# Reading a nanobody interface through its mutations

The target is a bacterial pleckstrin homology domain-containing protein from Actinomycetota, possibly a single domain of it. The binder is a nanobody, numbered sequentially along its chain. All structures here are computer models, and all effects on binding are predicted from them, not measured.

Target sequence: MATLAVEGDELHLQLSTWEKIGAFHSDIRVPTDSVAAVDVATVPRSTVRGMRSPGTGLPGVVALGTWRYRGGPDFIAVYRNRPSVVVTLRNQPFTRLIVSVDDPDAVAAEIRRAIPSAAA

Starting nanobody: QVQLVESGGGLVQSGDSLRLSCTASGRTSLILLMGWYRQAPGKRRELVADIFPDGFTDYADSVKGRFTISRDNTKDTVYLQMNSLKPEDTAVYYCNAILLGGGSQYWGKGTQVTVSS

In the starting model, the binder's Leu32 in CDR1 and Phe52, Pro53 and Asp54 in CDR2 gather around Trp18, on a target helix. CDR2 also reaches target Met1 and Tyr79. The target's loop residue Arg80 forms a salt bridge with binder Asp50 and meets framework residues Tyr37 and Leu47. CDR3 lies across target Ile21 and Gly22 in the helix and Thr56, Leu58 and Val61 in the strands.

## Candidate 1

The binder's Asp54, in CDR2, hydrogen-bonds to the backbone of target Met1 and rests against target Trp18. What happens with glutamate in place of Asp54?

Prediction: This is expected to be a much weaker binder than the starting design, and no reliable binding pose emerges. The charge is unchanged, so the extra methylene probably carries the carboxylate past its partner.

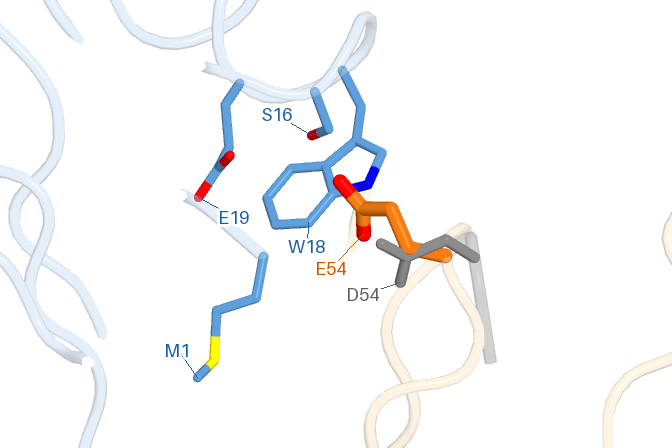
Glutamate in place of Asp54, overlaid on the earlier pose near target Met1 and Trp18, with the old side chain gray, the new one orange and target residues blue. In every panel, a dashed line is a polar contact in that particular model; the text follows the consensus of the predictions, so the two can differ.

## Candidate 2

Binder Phe56, in CDR2, touches target Met1, while Gly101 in CDR3 makes a backbone hydrogen bond to target Thr56. What follows from arginine in place of Phe56 and leucine in place of Gly101?

Prediction: The modelled interface improves, and both mutations are kept. Arg56 still touches Met1 and adds a salt bridge to target Asp102. Leu101 keeps the backbone bond and reaches target Phe24. Either the charge pairing or the added hydrophobic contact could explain the gain.

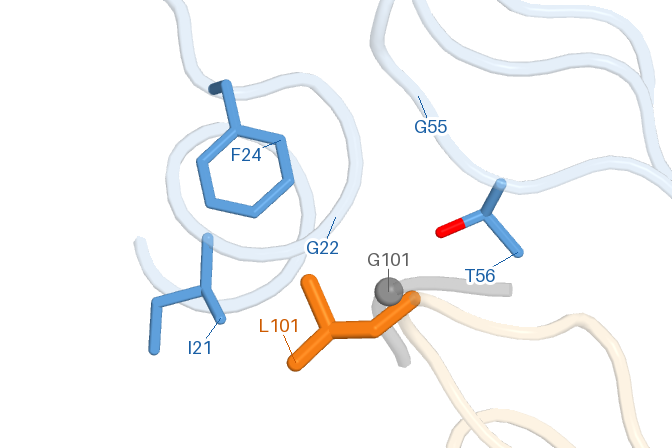
Leucine in place of Gly101, with target Ile21, Phe24 and Thr56.

## Candidate 3

In CDR2, Phe52 now contacts target Met1 and Tyr79, and Pro53 contacts target Trp18. Ser104 in CDR3 has no lasting partner. How does the binder fare with leucine in place of Phe52, isoleucine in place of Pro53 and glutamate in place of Ser104?

Prediction: It comes out ahead, and all three mutations carry forward. Leu52 touches Trp18 as well as Met1 and Tyr79, Ile53 stays against Trp18, and Glu104 finds no steady partner. Binder Asp50 gains a salt bridge to target Arg82, while binder Asp58 loses one and Leu101 loses its backbone bond. Aliphatic side chains may fit the tryptophan more snugly, though no mutation is tested alone.

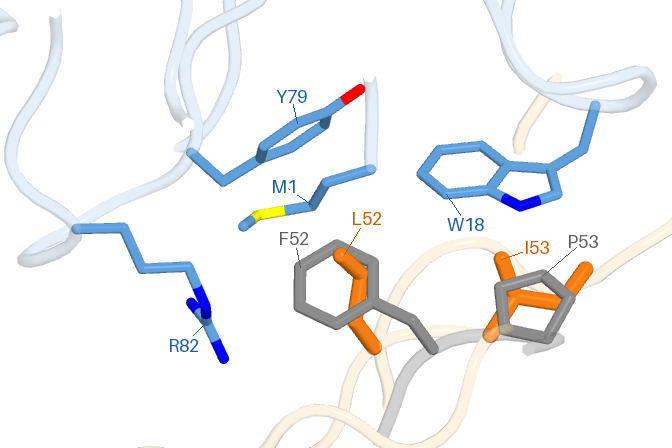
Leucine in place of Phe52 and isoleucine in place of Pro53, with target Met1, Trp18 and Tyr79.

## Candidate 4

Binder Leu32 lies against target Trp18 and Val62, Asp58 grazes the target's Arg80–Arg82 loop, and Ile98 meets target Leu58 and Val61. What is the effect of valine in place of Leu32, arginine in place of Asp58 and leucine in place of Ile98?

Prediction: The candidate falls far behind the best design so far, with no dependable pose. Arginine may be repelled by the target's arginines, or the reshaped hydrophobic side chains may fit badly. These causes cannot be separated.

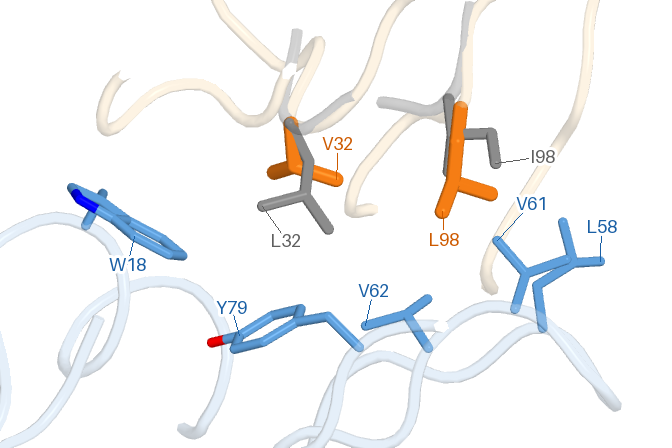
Valine in place of Leu32 and leucine in place of Ile98, overlaid on the earlier pose near target Trp18, Leu58, Val61 and Val62.

## Candidate 5

Gly102 in the binder's CDR3 only brushes target Thr56 and Gly57. What does serine in place of Gly102 do?

Prediction: The modelled interface deteriorates sharply. Ser102 makes no steady contact, and the binder shifts, losing the hydrogen bond from Tyr37 to target Arg80 and the salt bridge from Asp50 to target Arg82. Glycine may permit a backbone shape that the loop needs.

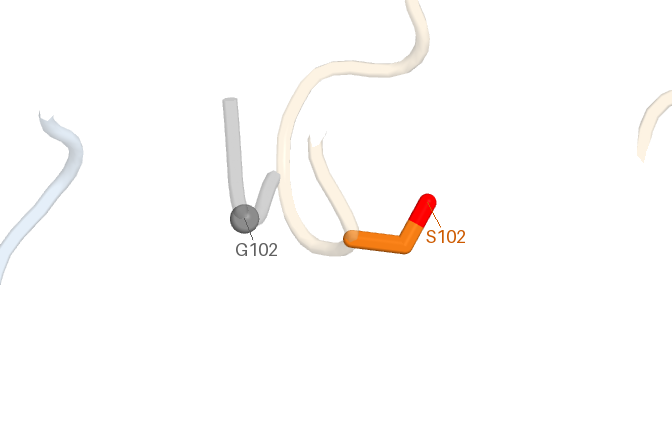
Serine in place of Gly102, with no target residue near enough to draw.

## Candidate 6

Asp58, in CDR2, has only glancing contact with target Arg80, Asn81 and Arg82. How does glutamine in place of Asp58 compare?

Prediction: It gives a far poorer predicted binder. Gln58 hydrogen-bonds to the Arg80 backbone and leans on Asn81 and Arg82. However, binder Asp50 loses its salt bridge to Arg80, and binder Leu32 and Asp54 lose target Trp18. The longer side chain seems to win local contacts by displacing more valuable ones.

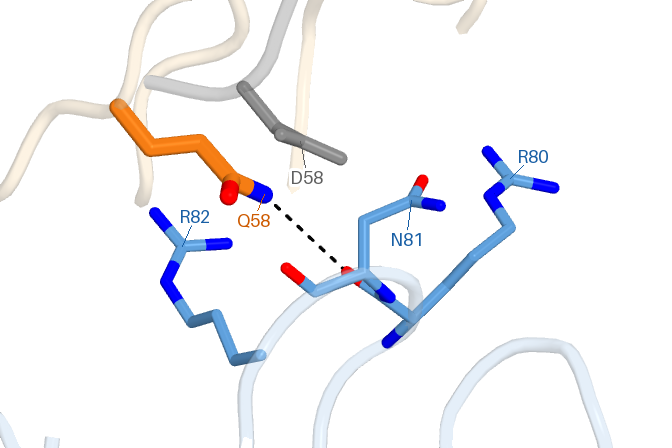
Glutamine in place of Asp58, with target Arg80, Asn81 and Arg82.

## Candidate 7

Leu100 in CDR3 nestles against target Trp18, Ile21 and Gly22, and its backbone hydrogen-bonds to target Thr56. What happens with alanine in place of Leu100?

Prediction: Much weaker binding is expected, and the model finds no convincing pose. A methyl group probably cannot fill the hydrophobic space that leucine occupies beside the helix.

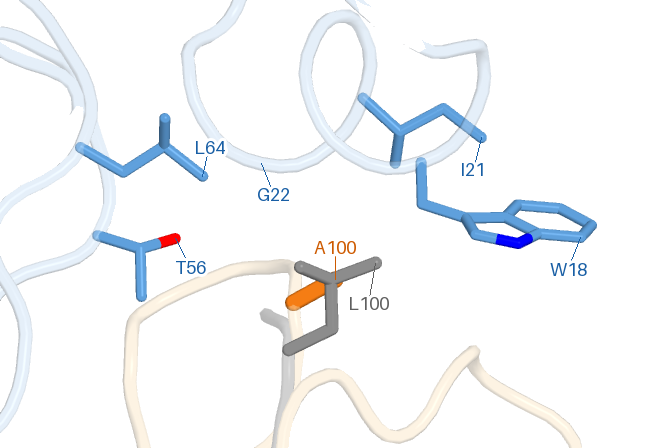
Alanine in place of Leu100, with target Trp18, Ile21, Gly22 and Thr56.

## Candidate 8

Ile53, in CDR2, rests on target Trp18. What comes of phenylalanine in place of Ile53?

Prediction: This candidate comes out behind. Phe53 touches target Ser16 and Glu19 as well as Trp18, but binder Leu32 and Asp54 lose the tryptophan, and Leu101 loses target Ile21. The larger ring may push its neighbours off the helix.

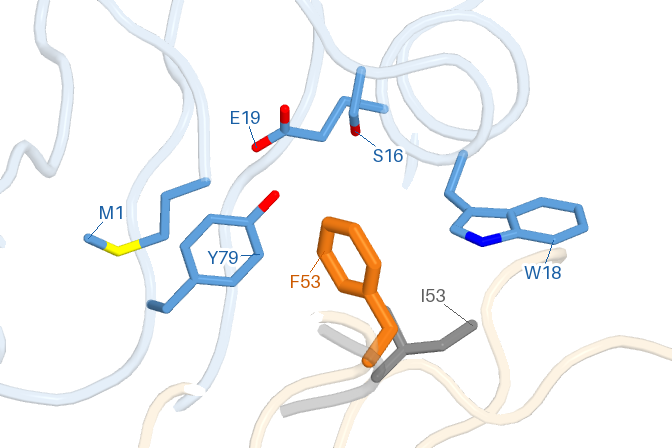
Phenylalanine in place of Ile53, with target Ser16, Trp18 and Glu19.

## Candidate 9

Binder Leu32 contacts target Trp18 and Val62, and Asp58 sits lightly beside the target's Arg80–Arg82 loop. What about histidine in place of Leu32 together with tyrosine in place of Asp58?

Prediction: The result is a much poorer predicted binder with no trustworthy pose. Histidine brings polarity to a hydrophobic patch, and tyrosine brings bulk where glutamine already fares badly. Either could be responsible.

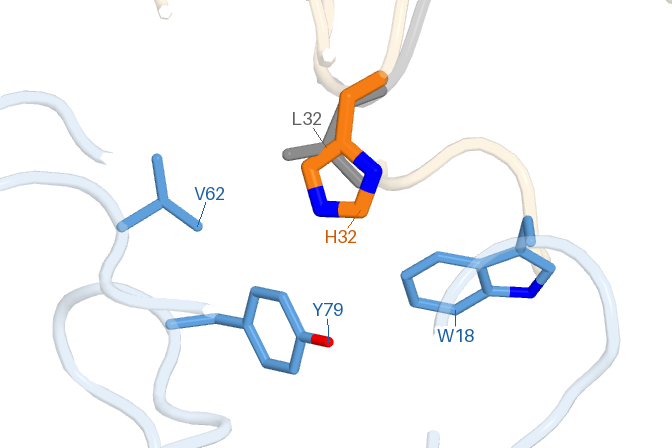
Histidine in place of Leu32, overlaid on the earlier pose near target Trp18, Val62 and Tyr79.

## Candidate 10

Binder Asp50 pairs with target Arg80 and Arg82, Leu100 sits against the target helix, and Gly102 skims target Thr56 and Gly57. How does the design respond to asparagine in place of Asp50, phenylalanine in place of Leu100 and asparagine in place of Gly102?

Prediction: It drops far behind, and its placement is uncertain. Neutral asparagine cannot form salt bridges, phenylalanine may be too bulky, and the loop loses a flexible glycine. Any of these might suffice.

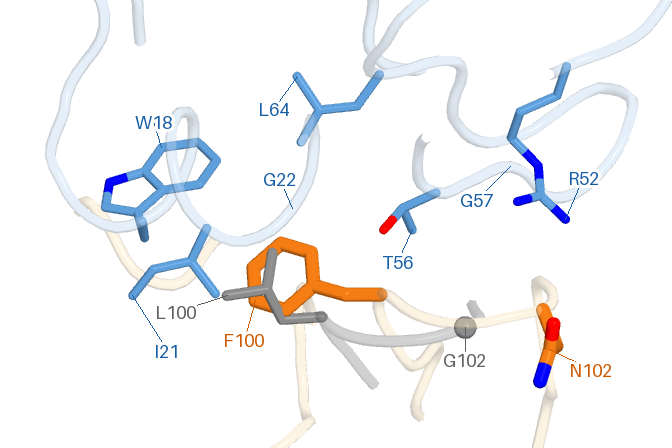
Phenylalanine in place of Leu100 and asparagine in place of Gly102, overlaid on the earlier pose near target Trp18, Ile21, Thr56 and Gly57.

## Candidate 11

Binder Asp50 bridges the target's Arg80 and Arg82, Leu52 touches target Met1, Trp18 and Tyr79, and Leu100 meets the target helix. What follows from asparagine in place of Asp50, phenylalanine in place of Leu52 and glycine in place of Leu100?

Prediction: A far weaker binder is expected, without a settled pose. The starting design accommodates Phe52, so the lost charge and the missing side chain at position 100 are likelier causes.

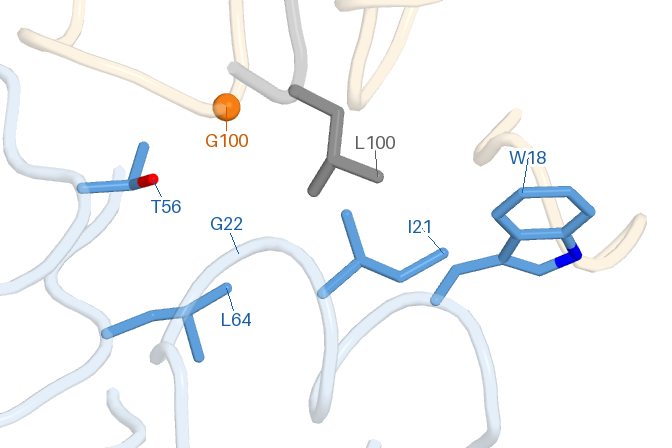
Glycine in place of Leu100, with target Trp18, Ile21 and Gly22.

## Candidate 12

Leu100 spans target Trp18, Ile21 and Gly22, with a backbone bond to target Thr56. What is the effect of methionine in place of Leu100?

Prediction: The modelled interface deteriorates greatly. Met100 retains Ile21 and Gly22 but neither Trp18 nor the backbone bond, and binder Leu32 and Asp54 also lose Trp18. Together with the alanine result, this suggests that the site needs leucine's branched shape as well as its hydrophobicity.

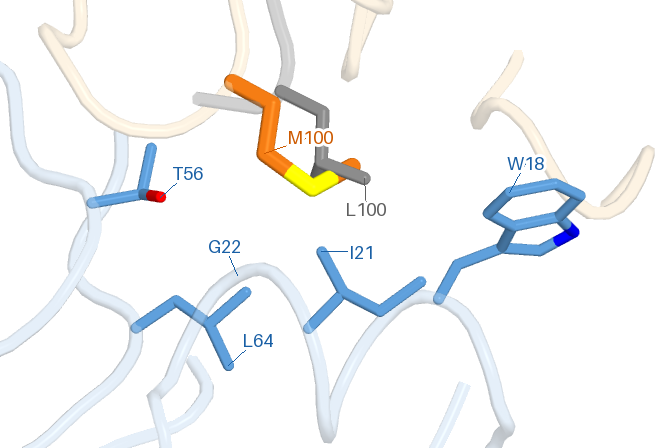
Methionine in place of Leu100, with target Trp18, Ile21, Gly22 and Thr56.

## Candidate 13

Binder Leu32 touches target Trp18 and Val62, while Leu101 touches target Ile21. How does the design fare with isoleucine in place of Leu32 and phenylalanine in place of Leu101?

Prediction: It comes out far behind. Phe101 keeps Ile21, reaches target Phe24 and makes a backbone bond to target Thr56, while Leu100 loses its own. Ile32 merely grazes Val62, and both it and binder Asp54 lack contact with Trp18. Poorer cover of the tryptophan may be the cause, though neither mutation is isolated.

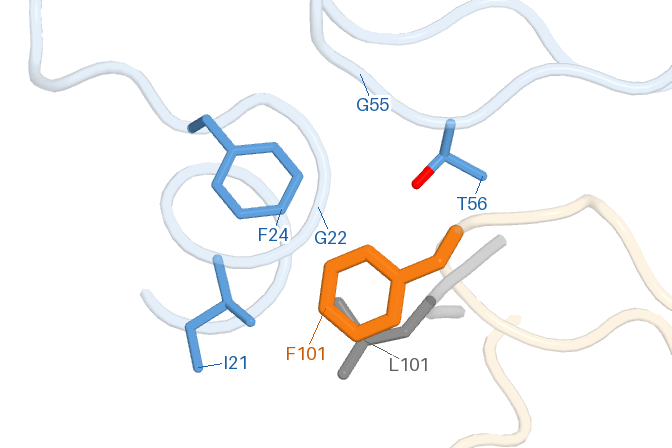
Phenylalanine in place of Leu101, with target Ile21, Phe24 and Thr56.

## Candidate 14

Binder Asp58 makes only faint contact with target Arg80, Asn81 and Arg82. What does serine in place of Asp58 do?

Prediction: This is a better predicted binder and becomes the best design so far. Ser58 hydrogen-bonds to Asn81, while binder Leu33, Tyr37 and Asn96 gain contacts with Arg80. A small hydroxyl side chain apparently lets the target loop settle in, where the longer glutamine disturbs the fit.

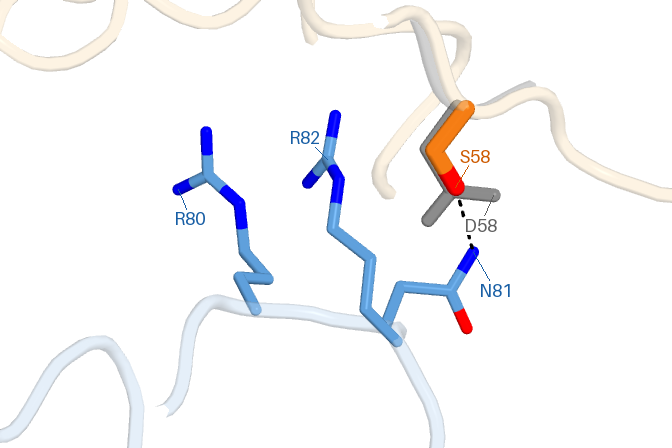
Serine in place of Asp58, with target Arg80, Asn81 and Arg82.

## Candidate 15

Gly55, in the binder's CDR2, has no consistent contact with the target. What happens with aspartate in place of Gly55?

Prediction: Stronger binding is expected, and the mutation is kept. Asp55 has no steady partner either, but binder Leu52 trades target Arg82 for Trp18, and the backbone of binder Tyr59 hydrogen-bonds to target Asn81. Direct contact does not explain the gain, which may reflect a change in loop shape.

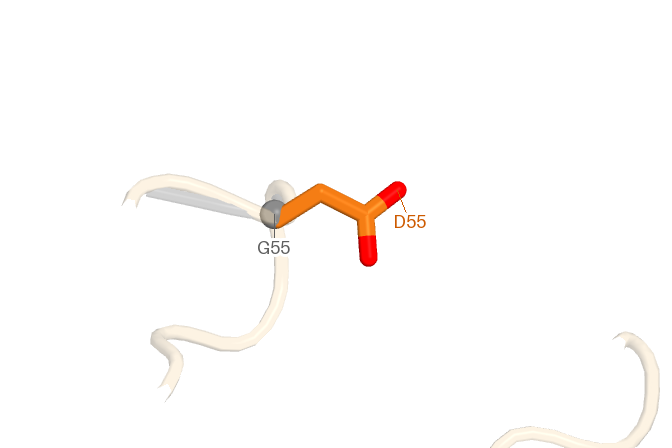
Aspartate in place of Gly55, with no target residue within drawing range.

## Candidate 16

Binder Asp50 forms salt bridges with target Arg80 and Arg82, and Ser58 hydrogen-bonds to target Asn81. What results from phenylalanine in place of Asp50 and glycine in place of Ser58?

Prediction: The candidate is a much poorer predicted binder and cannot be placed reliably. Both mutations remove polar partners of the same target loop, which probably undermines that anchor.

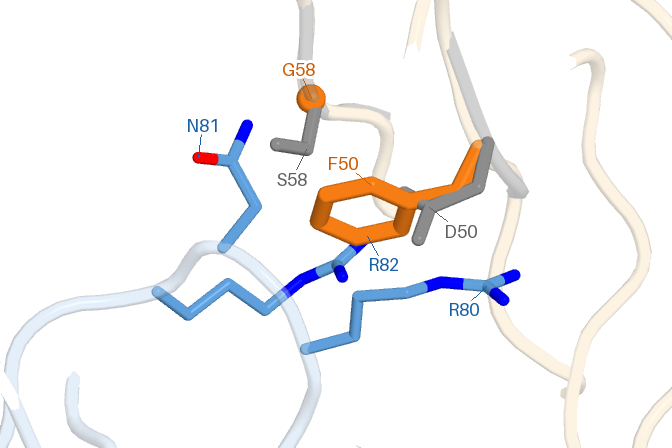
Phenylalanine in place of Asp50 and glycine in place of Ser58, overlaid on the earlier pose near target Arg80, Asn81 and Arg82.

## Candidate 17

Binder Asp54 hydrogen-bonds to the backbone of target Met1 and lies beside target Trp18. How does tyrosine in place of Asp54 compare?

Prediction: It falls far behind, with no credible pose. Since glutamate also fares badly, this position seems to need a short side chain that meets the Met1 backbone at close range.

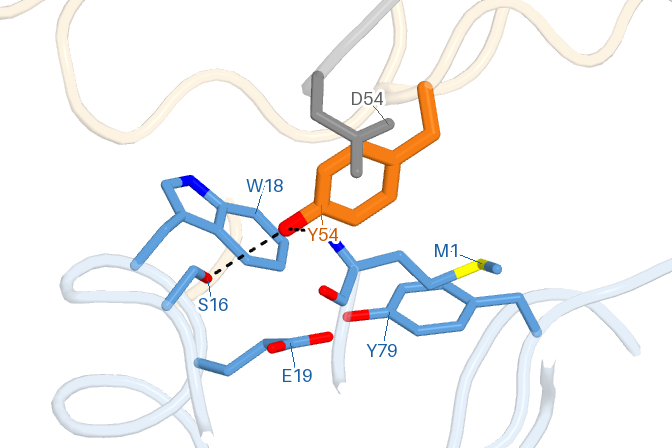
Tyrosine in place of Asp54, with target Met1, Trp18 and Glu19.

## The best design and what the target wants

Candidate 15 is the best overall, a far better predicted binder than the start, with a confidently modelled interface. It carries Leu52, Ile53, Asp55, Arg56, Ser58, Leu101 and Glu104.

Final nanobody: QVQLVESGGGLVQSGDSLRLSCTASGRTSLILLMGWYRQAPGKRRELVADILIDDRTSYADSVKGRFTISRDNTKDTVYLQMNSLKPEDTAVYYCNAILLLGGEQYWGKGTQVTVSS

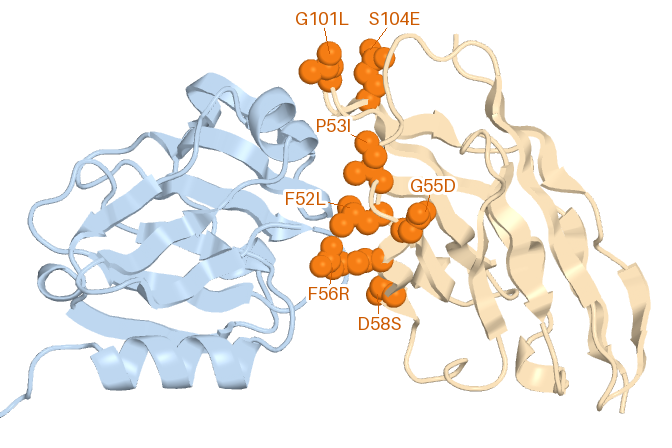
The final complex, with the target pale blue, the binder pale orange and the side chains that differ from the start as orange spheres.

Around target Trp18, the predictions favor branched aliphatic side chains: binder Leu32, Leu52, Ile53 and especially Leu100, where both alanine and methionine are costly. Binder Ile98 extends the hydrophobic contact to target Leu58 and Val61.

At the target's Arg80–Arg82 loop, they favor a negative charge at binder position 50, although Asp50 is never changed alone, and a small hydrogen-bonding serine at 58. Near target Met1 they favor the short Asp54, with Arg56 reaching target Asp102. Binder Gly102 and Asp55 appear to help indirectly, perhaps by shaping their loops.

The predictions argue against extra bulk at binder positions 53, 54 and 58, against replacing Leu100 or Gly102, and against new contacts that cost the binder its hold on target Trp18 or Arg80.